# Single substitutions in a minibinder against a ChsH2 OB-fold protein

The target is the ChsH2 C-terminal OB-fold domain-containing protein from Actinomycetes.

Target sequence: MSFLEPEPTPATAPFWEGVREGVLRLQRGRTTGRCFFYPRPHSPFDPDEEVEWFDASGRATLVSYIINHRPLPDVDVLSPIIALVRLEEGPTLMTNIVDVEPDPAHLALDMPLQVVFRAAGDAVLPVFTPAFTPTTSGASAGEVRA

Starting binder sequence: MSSEALEAYRRFFREVQSAGDREEARRFAREFLRALRSAGYEFYRFVVAFRGPDGIEFRLSTDDLDDR

Computed backbone of the complex, before any changes:
């Protein structure tokens, strides 16, 4: 489940157009380049700075997670792993982690993640999958043990 | 899931990010579980992972939280 408004507004429309195009479209200050989320007309860092939309890398790291082994049809529909992730560009998002077994043995904090866009009912939502073989990540991919 | 349960998830992630120590994080996790139960959800097994103030990873489960 996305924590974004369920209905697009003029302020959020470019984000949802990005989702439809398969990109994570965000805002940043035109001068400083400081990225922020949720969509808004002015930067939270400097209300006088012009803002612009840009396509983010989609790379993130795992900040914290919850694994809920209860089958919940509206929150766990994409995955029983609900997570807070930090985008490479700075902001955090609450999302699902997909394509991994829902077990602490397969997750590691700070593990690299990449956005993917998955159908959830009538919507498409940005969710995150483990990033394989990143060359610049500060953490290895997932928690690996024998 | 009800909007009540979604708000419980959002509140928990916000609060655990602000926790000053492990005991505060445990309290937030217990409050989260109570909020889910109050919203009518039962859960079988629950795991939370977060990074503490010293950068050390902590894991809490239903057994570790001693919450019925």
């Amino acid at each position: 489940m996305s924590f974004l408004e369920p209905e697009p507004t003029p302020a959020t429309a470019p984000f949802w157009e990005g989702v439809r195009e398969g990109v994570l479209r965000l805002q940043r200050g035109r001068t400083t380049g400081r990225c922020f989320f949720y969509p808004r007309p002015h930067s939270p860092f400097d209300p006088d700075e012009e803002v612009e939309w840009f396509d983010a890398s989609g790379r993130a790291t795992l900040v914290s997670y919850i694994i809920n082994h209860r089958p919940l049809p509206d929150v766990d529909v994409l995955s029983p792993i609900i997570a807070l992730v930090r985008l490479e560009e700075g902001p955090t998002l609450m999302t699902n982690i997909v394509d991994v077994e829902p077990d602490p043995a397969h997750l590691a904090l700070d593990m690299p993640l990449q956005v993917v866009f998955r159908a959830a009912g009538d919507a498409v939502l940005p969710v995150f999958t483990p990033a394989f073989t990143p060359t610049t990540s500060g953490a290895s991919a997932g928690e690996v043990r024998a | 899931m009800s909007s009540e349960a979604l708000e419980a998830y959002r509140r928990f992630f916000r609060e655990v990010q602000s926790a000053g120590d492990r005991e505060e994080a445990r309290r937030f996790a217990r409050e989260f579980l109570r909020a889910l139960r109050s919203a009518g959800y039962e859960f079988y097994r629950f795991v939370v992972a977060f990074r503490g103030p010293d950068g050390i990873e902590f894991r809490l489960s239903t057994d570790d939280l001693d919450d019925r």

All the structures here are predicted by computer, and every outcome is calculated from the predicted interface rather than measured.

## 1. R59K

Applied to this binder, R59K yields predicted binding equivalent to that of the starting design. On the binder's second strand, R59 rests against target P104, and lysine does the same. Both side chains offer a long aliphatic stem with a positive tip, which probably makes them interchangeable beside a proline ring. The starting design remains the parent sequence, the one on which the next variant is built.

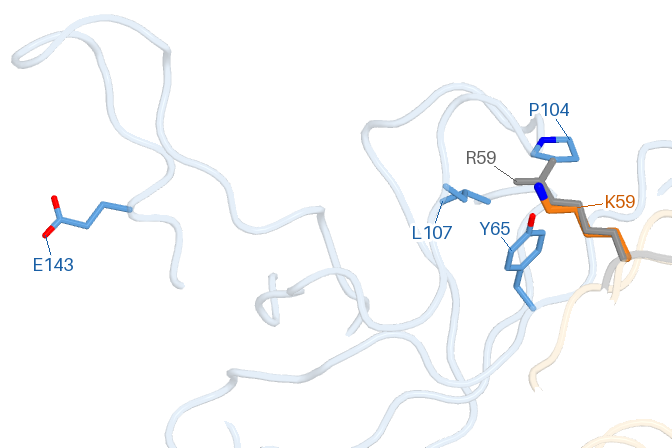
R59K beside target Y65, P104 and L107, with the old side chain in gray, the new one in orange and target residues in blue. Throughout, dashed lines are the polar contacts of just the one model drawn; the discussion ignores those that don't recur across predictions.

## 2. R10E

The complex formed with the R10E binder is predicted to be about as tight as the parent's. In the binder's first helix, R10 only grazes target F3 and M94, while glutamate settles against M94. Elsewhere, binder L6 loses touch with target M1. Reversing the charge makes little difference, perhaps because these neighbors are nonpolar, and the substitution is not kept.

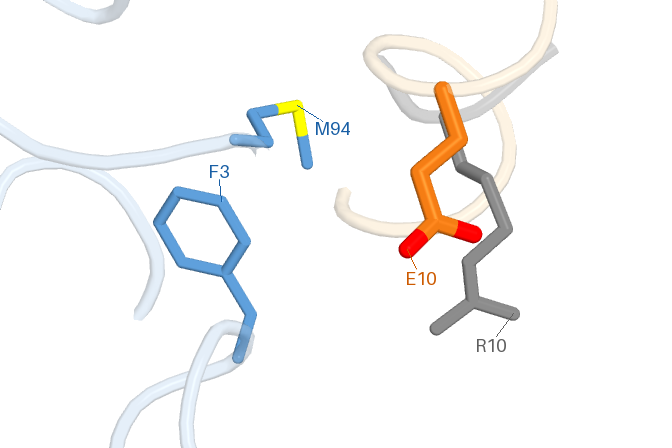
R10E with target F3 and M94.

## 3. F12D

F12D is a large loss for predicted binding. Binder F12, in the first helix, lies against target I66, whereas aspartate finds no lasting partner. The binder shifts, and its Y9 loses both its contact with target I66 and its hydrogen bond to target N68. New contacts from binder Y41 and E42 do not compensate. A short, charged side chain is probably a poor cover for a hydrophobic isoleucine, and F12 stays.

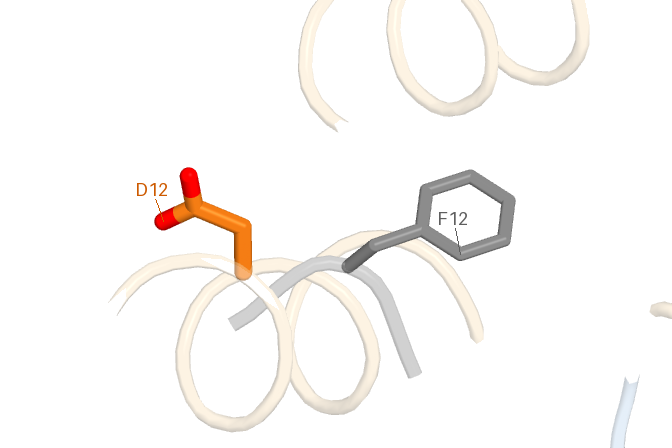
F12D, with the old binder laid onto the new pose and no target residue near enough to draw.

## 4. E57W

Relative to the parent sequence, E57W is predicted to bind worse. Binder E57, on the second strand, touches target L109, and tryptophan does so without finding another partner. Meanwhile, binder Y9 loses its hydrogen bond to target N68, and binder F13 comes off target Y65. A bulky ring might seem a good match for leucine, but here it may disturb the fit farther along the interface. The variant is dropped.

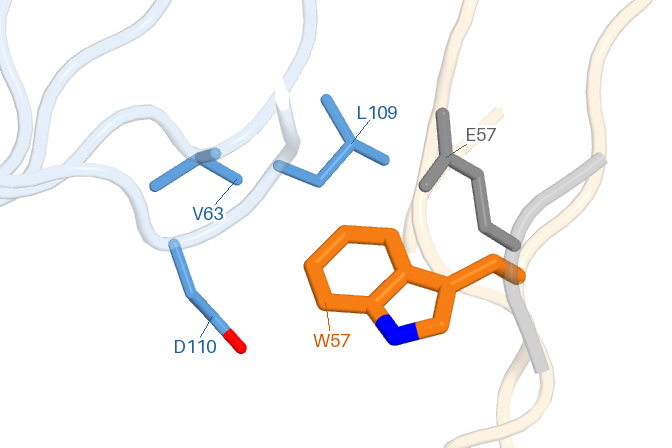
E57W near target V63, L109 and D110.

## 5. M1W

The modelled effect of M1W is to reduce binding. The binder's N-terminal methionine sits against target V75, but tryptophan goes to target I66 and I82, and the pose changes. Binder F12 leaves target I66, and binder Y9 trades its hydrogen bond with target N68 for one with S64. The new ring may be competing for a hydrophobic patch that the first helix already covers. The binder keeps M1.

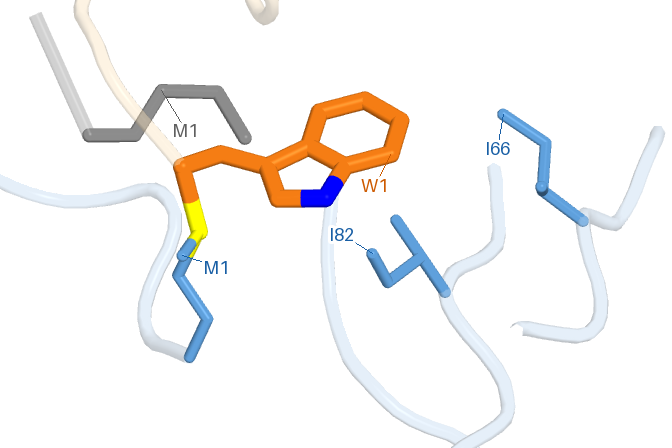
M1W with target M1, I66 and I82, the old binder superimposed on the new pose.

## 6. A49P

From what the model says, A49P likely diminishes binding. Binder A49, on the first strand, lies against target Y65 and hydrogen-bonds to it backbone to backbone. Proline loses that pairing and touches target L109 instead, while the bond between binder Y9 and target N68 also disappears. Proline has no amide hydrogen and restricts the backbone, which probably explains its poor fit in a strand paired with the target. It is not carried forward.

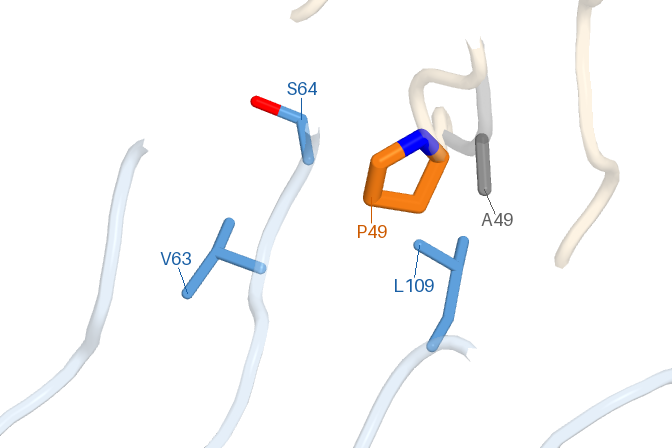
A49P near target V63, S64 and L109, with the old binder laid onto the new pose.

## 7. F43E

F43E yields a binder predicted to hold the target more tightly. In the loop before the binder's first strand, F43 merely brushes target N68 and R70, whereas glutamate forms a salt bridge with R70. Binder Y44 also gains contact with target L72, and binder V47 moves from target P104 to H69.

A polar side chain may suit this polar spot better than an underused aromatic ring. Since the neighbors adjust too, the salt bridge need not be the cause. F43E joins the parent sequence.

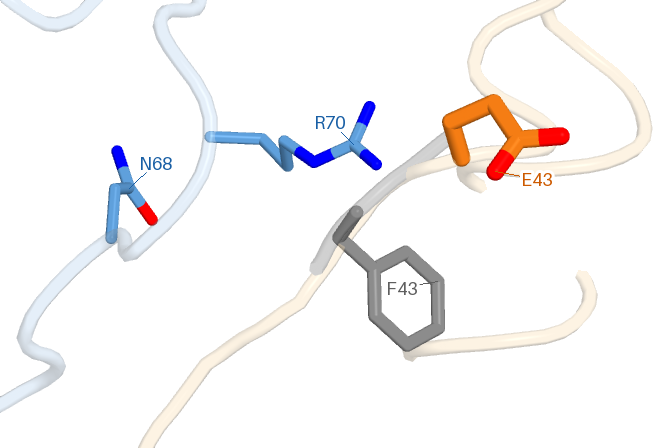
F43E beside target N68 and R70.

## 8. F12Q

With F12Q, the modelled complex is looser than with the new parent sequence. Glutamine fails to keep the contact that F12 makes with target I66, and the pose shifts. Binder F13 comes away from target Y65 and I66, while binder M1 moves onto target I66 and I82. A neutral polar residue hurts here as well as a charged one, which suggests that the hydrophobic ring itself matters. F12 is retained.

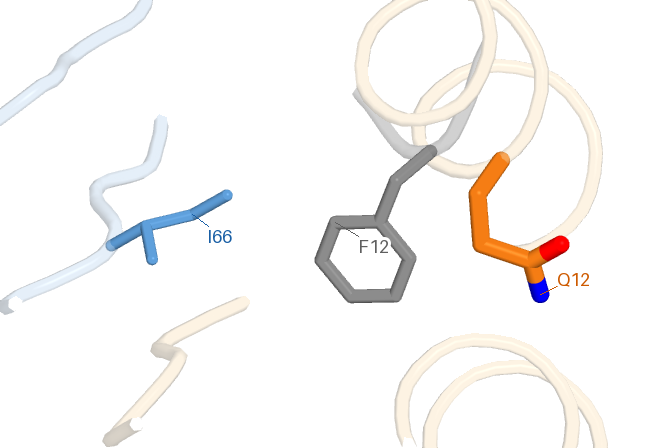
F12Q with target I66.

## 9. R59H

R59H is binding-neutral in the prediction. Histidine gives up the arginine's contact with target P104 and only skims target Y65. Elsewhere, binder V47 gains packing against target I67, and binder Q17 loses it against target L84. Together with the lysine result, this suggests that position 59 contributes little through P104. The parent sequence is unchanged.

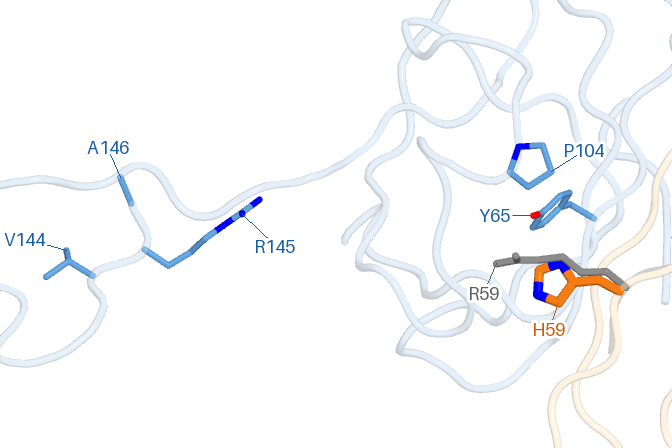
R59H with target Y65, P104 and the C-terminal V144, R145 and A146.

## 10. V47T

Compared with the parent sequence, V47T is expected to bind better. On the binder's first strand, V47 pairs its backbone with target I67 and leans on target H69. Threonine preserves both interactions and adds a hydrogen bond to H69.

Threonine is nearly the same shape as valine and shares the β-branching that suits a strand. The likely benefit is that its hydroxyl gives the histidine a polar partner without upsetting the strand pairing. V47T is carried forward alongside F43E.

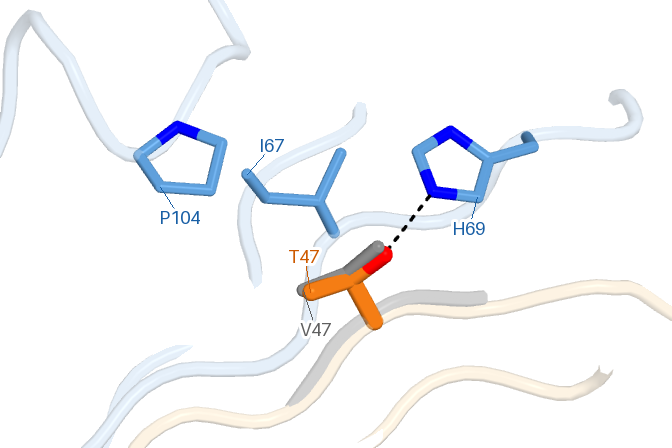
V47T among target I67, H69 and P104.

## 11. E43K

What E43K does to predicted binding is essentially nothing. In the current parent's structure, binder E43 makes only glancing contact with target R70, as does lysine, and binder Y9 picks up target L72 in the variant. If the salt bridge were essential, reversing the charge should hurt. The earlier gain may therefore owe more to replacing phenylalanine with a flexible polar residue. E43 stays.

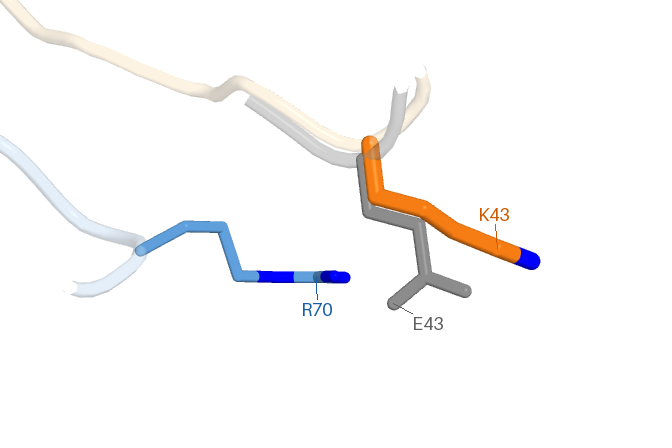
E43K next to target R70.

## 12. A49Q

According to the model, A49Q likely has no real effect on binding. Glutamine keeps alanine's backbone bond and packing with target Y65, adds a further hydrogen bond to it and reaches target L109. These additions bring no clear benefit, possibly because ordering a flexible side chain has a cost. Set against proline, the result points to backbone pairing as the main job of this position. The parent keeps A49.

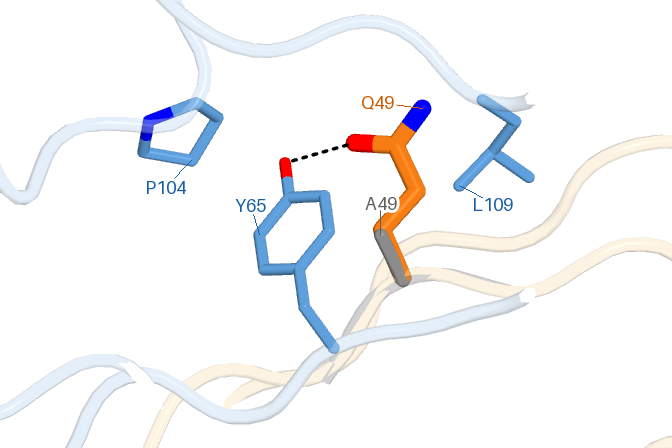
A49Q with target Y65, P104 and L109.

## 13. F46E

Applied to the parent sequence, F46E yields a far looser binder in the prediction. From the first strand, binder F46 presses on target I66, as binder Y9, F12 and F13 do from the helix. The variant cannot be placed reliably on the target, so its contacts are unknown. A charge inside this aromatic cluster plausibly disrupts the interface, the binder's own core or both. The substitution is discarded.

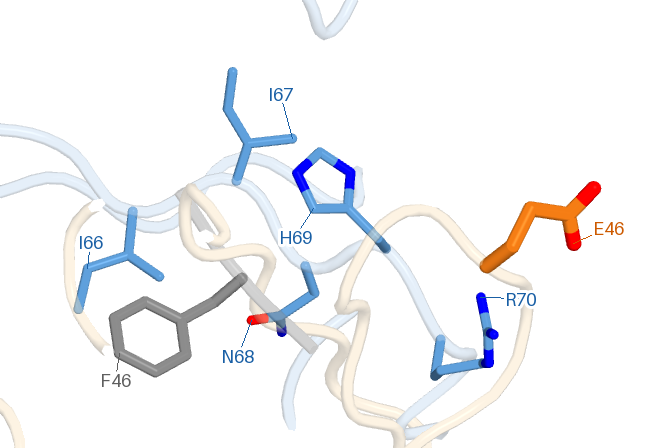
The F46E variant laid onto the earlier design's pose, beside target I66 through R70.

## 14. Q17R

The predicted complex with the Q17R binder is about as tight as the parent's. Binder Q17, in the first helix, hydrogen-bonds to target S64 in the current parent. Arginine instead lies along target V63 and L84, which brings its positive charge close to target R86. The added packing may be offset by the lost bond and the repulsion. Q17 is retained.

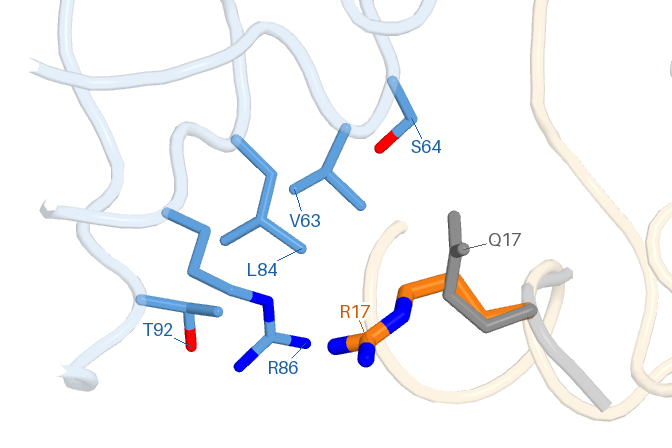
Q17R near target V63, S64, L84 and R86.

## 15. Y44P

Y44P is computed to be neutral for binding. Binder Y44 hydrogen-bonds to target N68 and rests against N68 and L72, whereas proline makes no persistent contact. The contacts do not explain why this loss costs so little. Unlike position 49, this site is in a loop, where proline is generally easier to accommodate. The variant is not adopted.

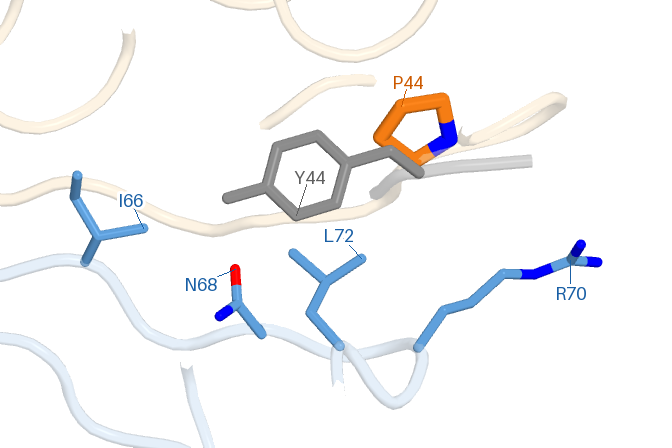
Y44P with target I66, N68, R70 and L72.

## 16. R45L

Relative to the parent sequence, R45L is predicted to bind about the same. Just before the binder's first strand, R45 shares a main-chain hydrogen bond with target H69. Leucine keeps it and adds packing against target H69 and R70. The backbone seems to do the useful work here, with little to gain from nonpolar contact on these polar residues. R45 stays.

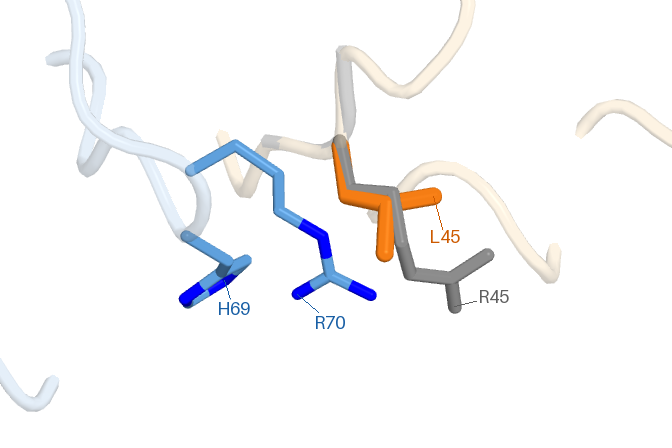
R45L beside target H69 and R70.

## 17. F58R

The predicted effect of F58R is to improve binding. Neither phenylalanine nor arginine at this second-strand position keeps up any contact with the target. The new interaction is elsewhere, a backbone hydrogen bond between binder A49 and target S64. The substitution may subtly adjust how the neighboring first strand sits, but direct contacts do not explain the gain. F58R joins F43E and V47T in the parent sequence.

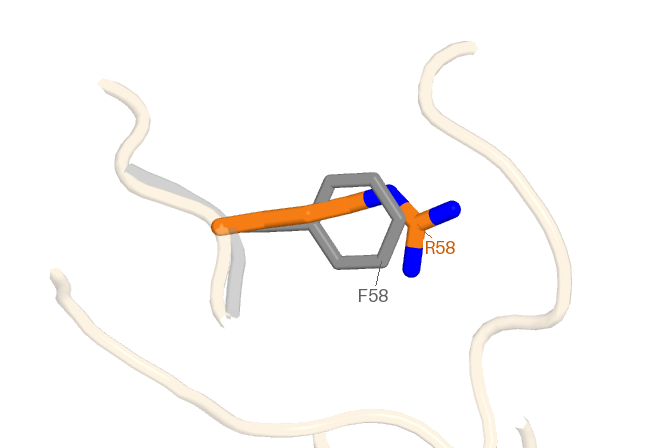
F58R, with no target residue close enough to be shown.

## 18. R45Q

Going by the model, R45Q likely leaves binding unchanged. Glutamine retains the backbone bond to target H69, and also lies against target R70 and hydrogen-bonds to it. However, binder E43 loses the salt bridge and backbone hydrogen bond that it makes with R70 in this parent. Binder Y9 and Y44 gain bonds to target N68, and binder Y41 leaves target V75. It looks like an even exchange, and the substitution is not kept.

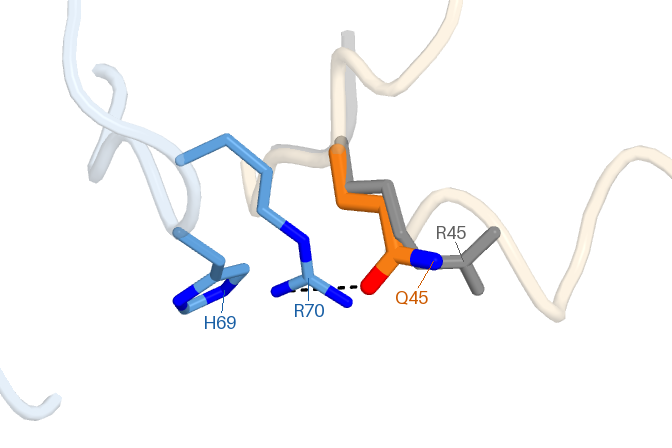
R45Q with target H69 and R70.

## 19. F50E

F50E is a predicted loss for binding. On the binder's first strand, F50 only brushes target S64 and L109, and glutamate is similarly marginal against those residues and V63. Farther away, binder M1 trades target F3 for D74, binder Y41 leaves target V75, and binder E43 loses its backbone bond to target R70. The local contacts offer no clear explanation, though the ring may help support the binder's own strand. F50 is retained.

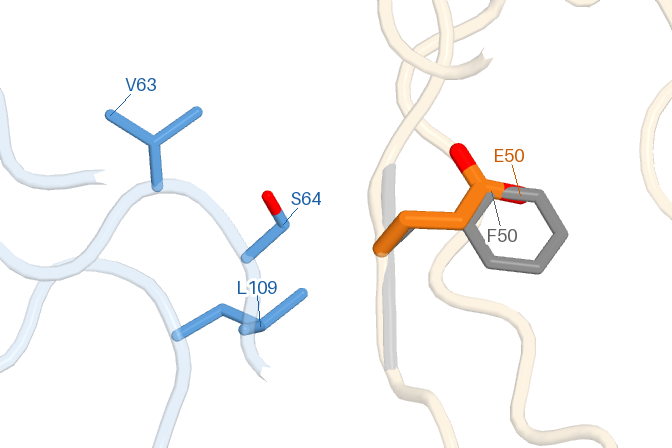
F50E near target V63, S64 and L109.

## What this target wants from a binder

The best design carries F43E, V47T and F58R. It is predicted to bind far better than the starting design, and its interface is modelled with confidence.

Final sequence: MSSEALEAYRRFFREVQSAGDREEARRFAREFLRALRSAGYEEYRFTVAFRGPDGIERRLSTDDLDDR

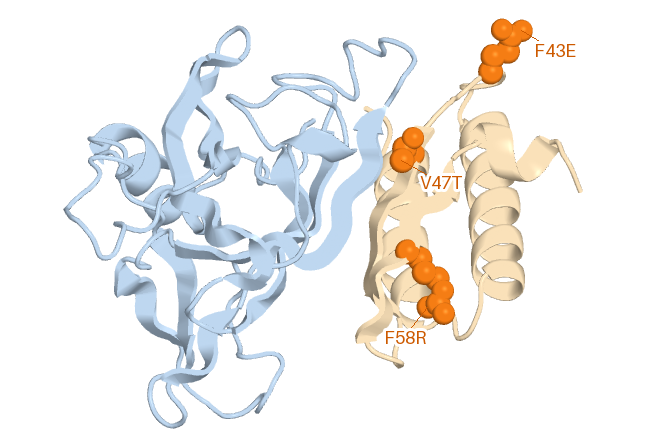
The whole final complex, with the target in pale blue, the binder in pale orange and the side chains changed by F43E, V47T and F58R as orange spheres.

Above all, the predictions favor hydrophobic cover for target I66. Binder Y9, F12, F13, F32, F46 and V48 converge on it, and Y9 and F13 extend the cover to target I82 and M94. The largest predicted losses come from acidic residues at binder positions 12 and 46, and even neutral glutamine is unfavorable at 12.

They also favor a binder backbone that pairs along the target's, with binder R45, T47 and A49 bonding to target H69, I67 and Y65, respectively. Positions 45 and 49 tolerate the tested side chains that preserve this pairing, while position 47 benefits from threonine, a small β-branched residue that can hydrogen-bond to target H69.

Around that center, binder position 43 appears to prefer a flexible polar residue of either charge to phenylalanine. Position 58 does better with arginine, for reasons that seem indirect, and positions 10, 17, 44 and 59 are indifferent to the substitutions tried.

The predictions argue against bulky tryptophan at binder positions 1 and 57, proline at 49, glutamate at 50 and, most strongly, acidic side chains in the cluster around target I66.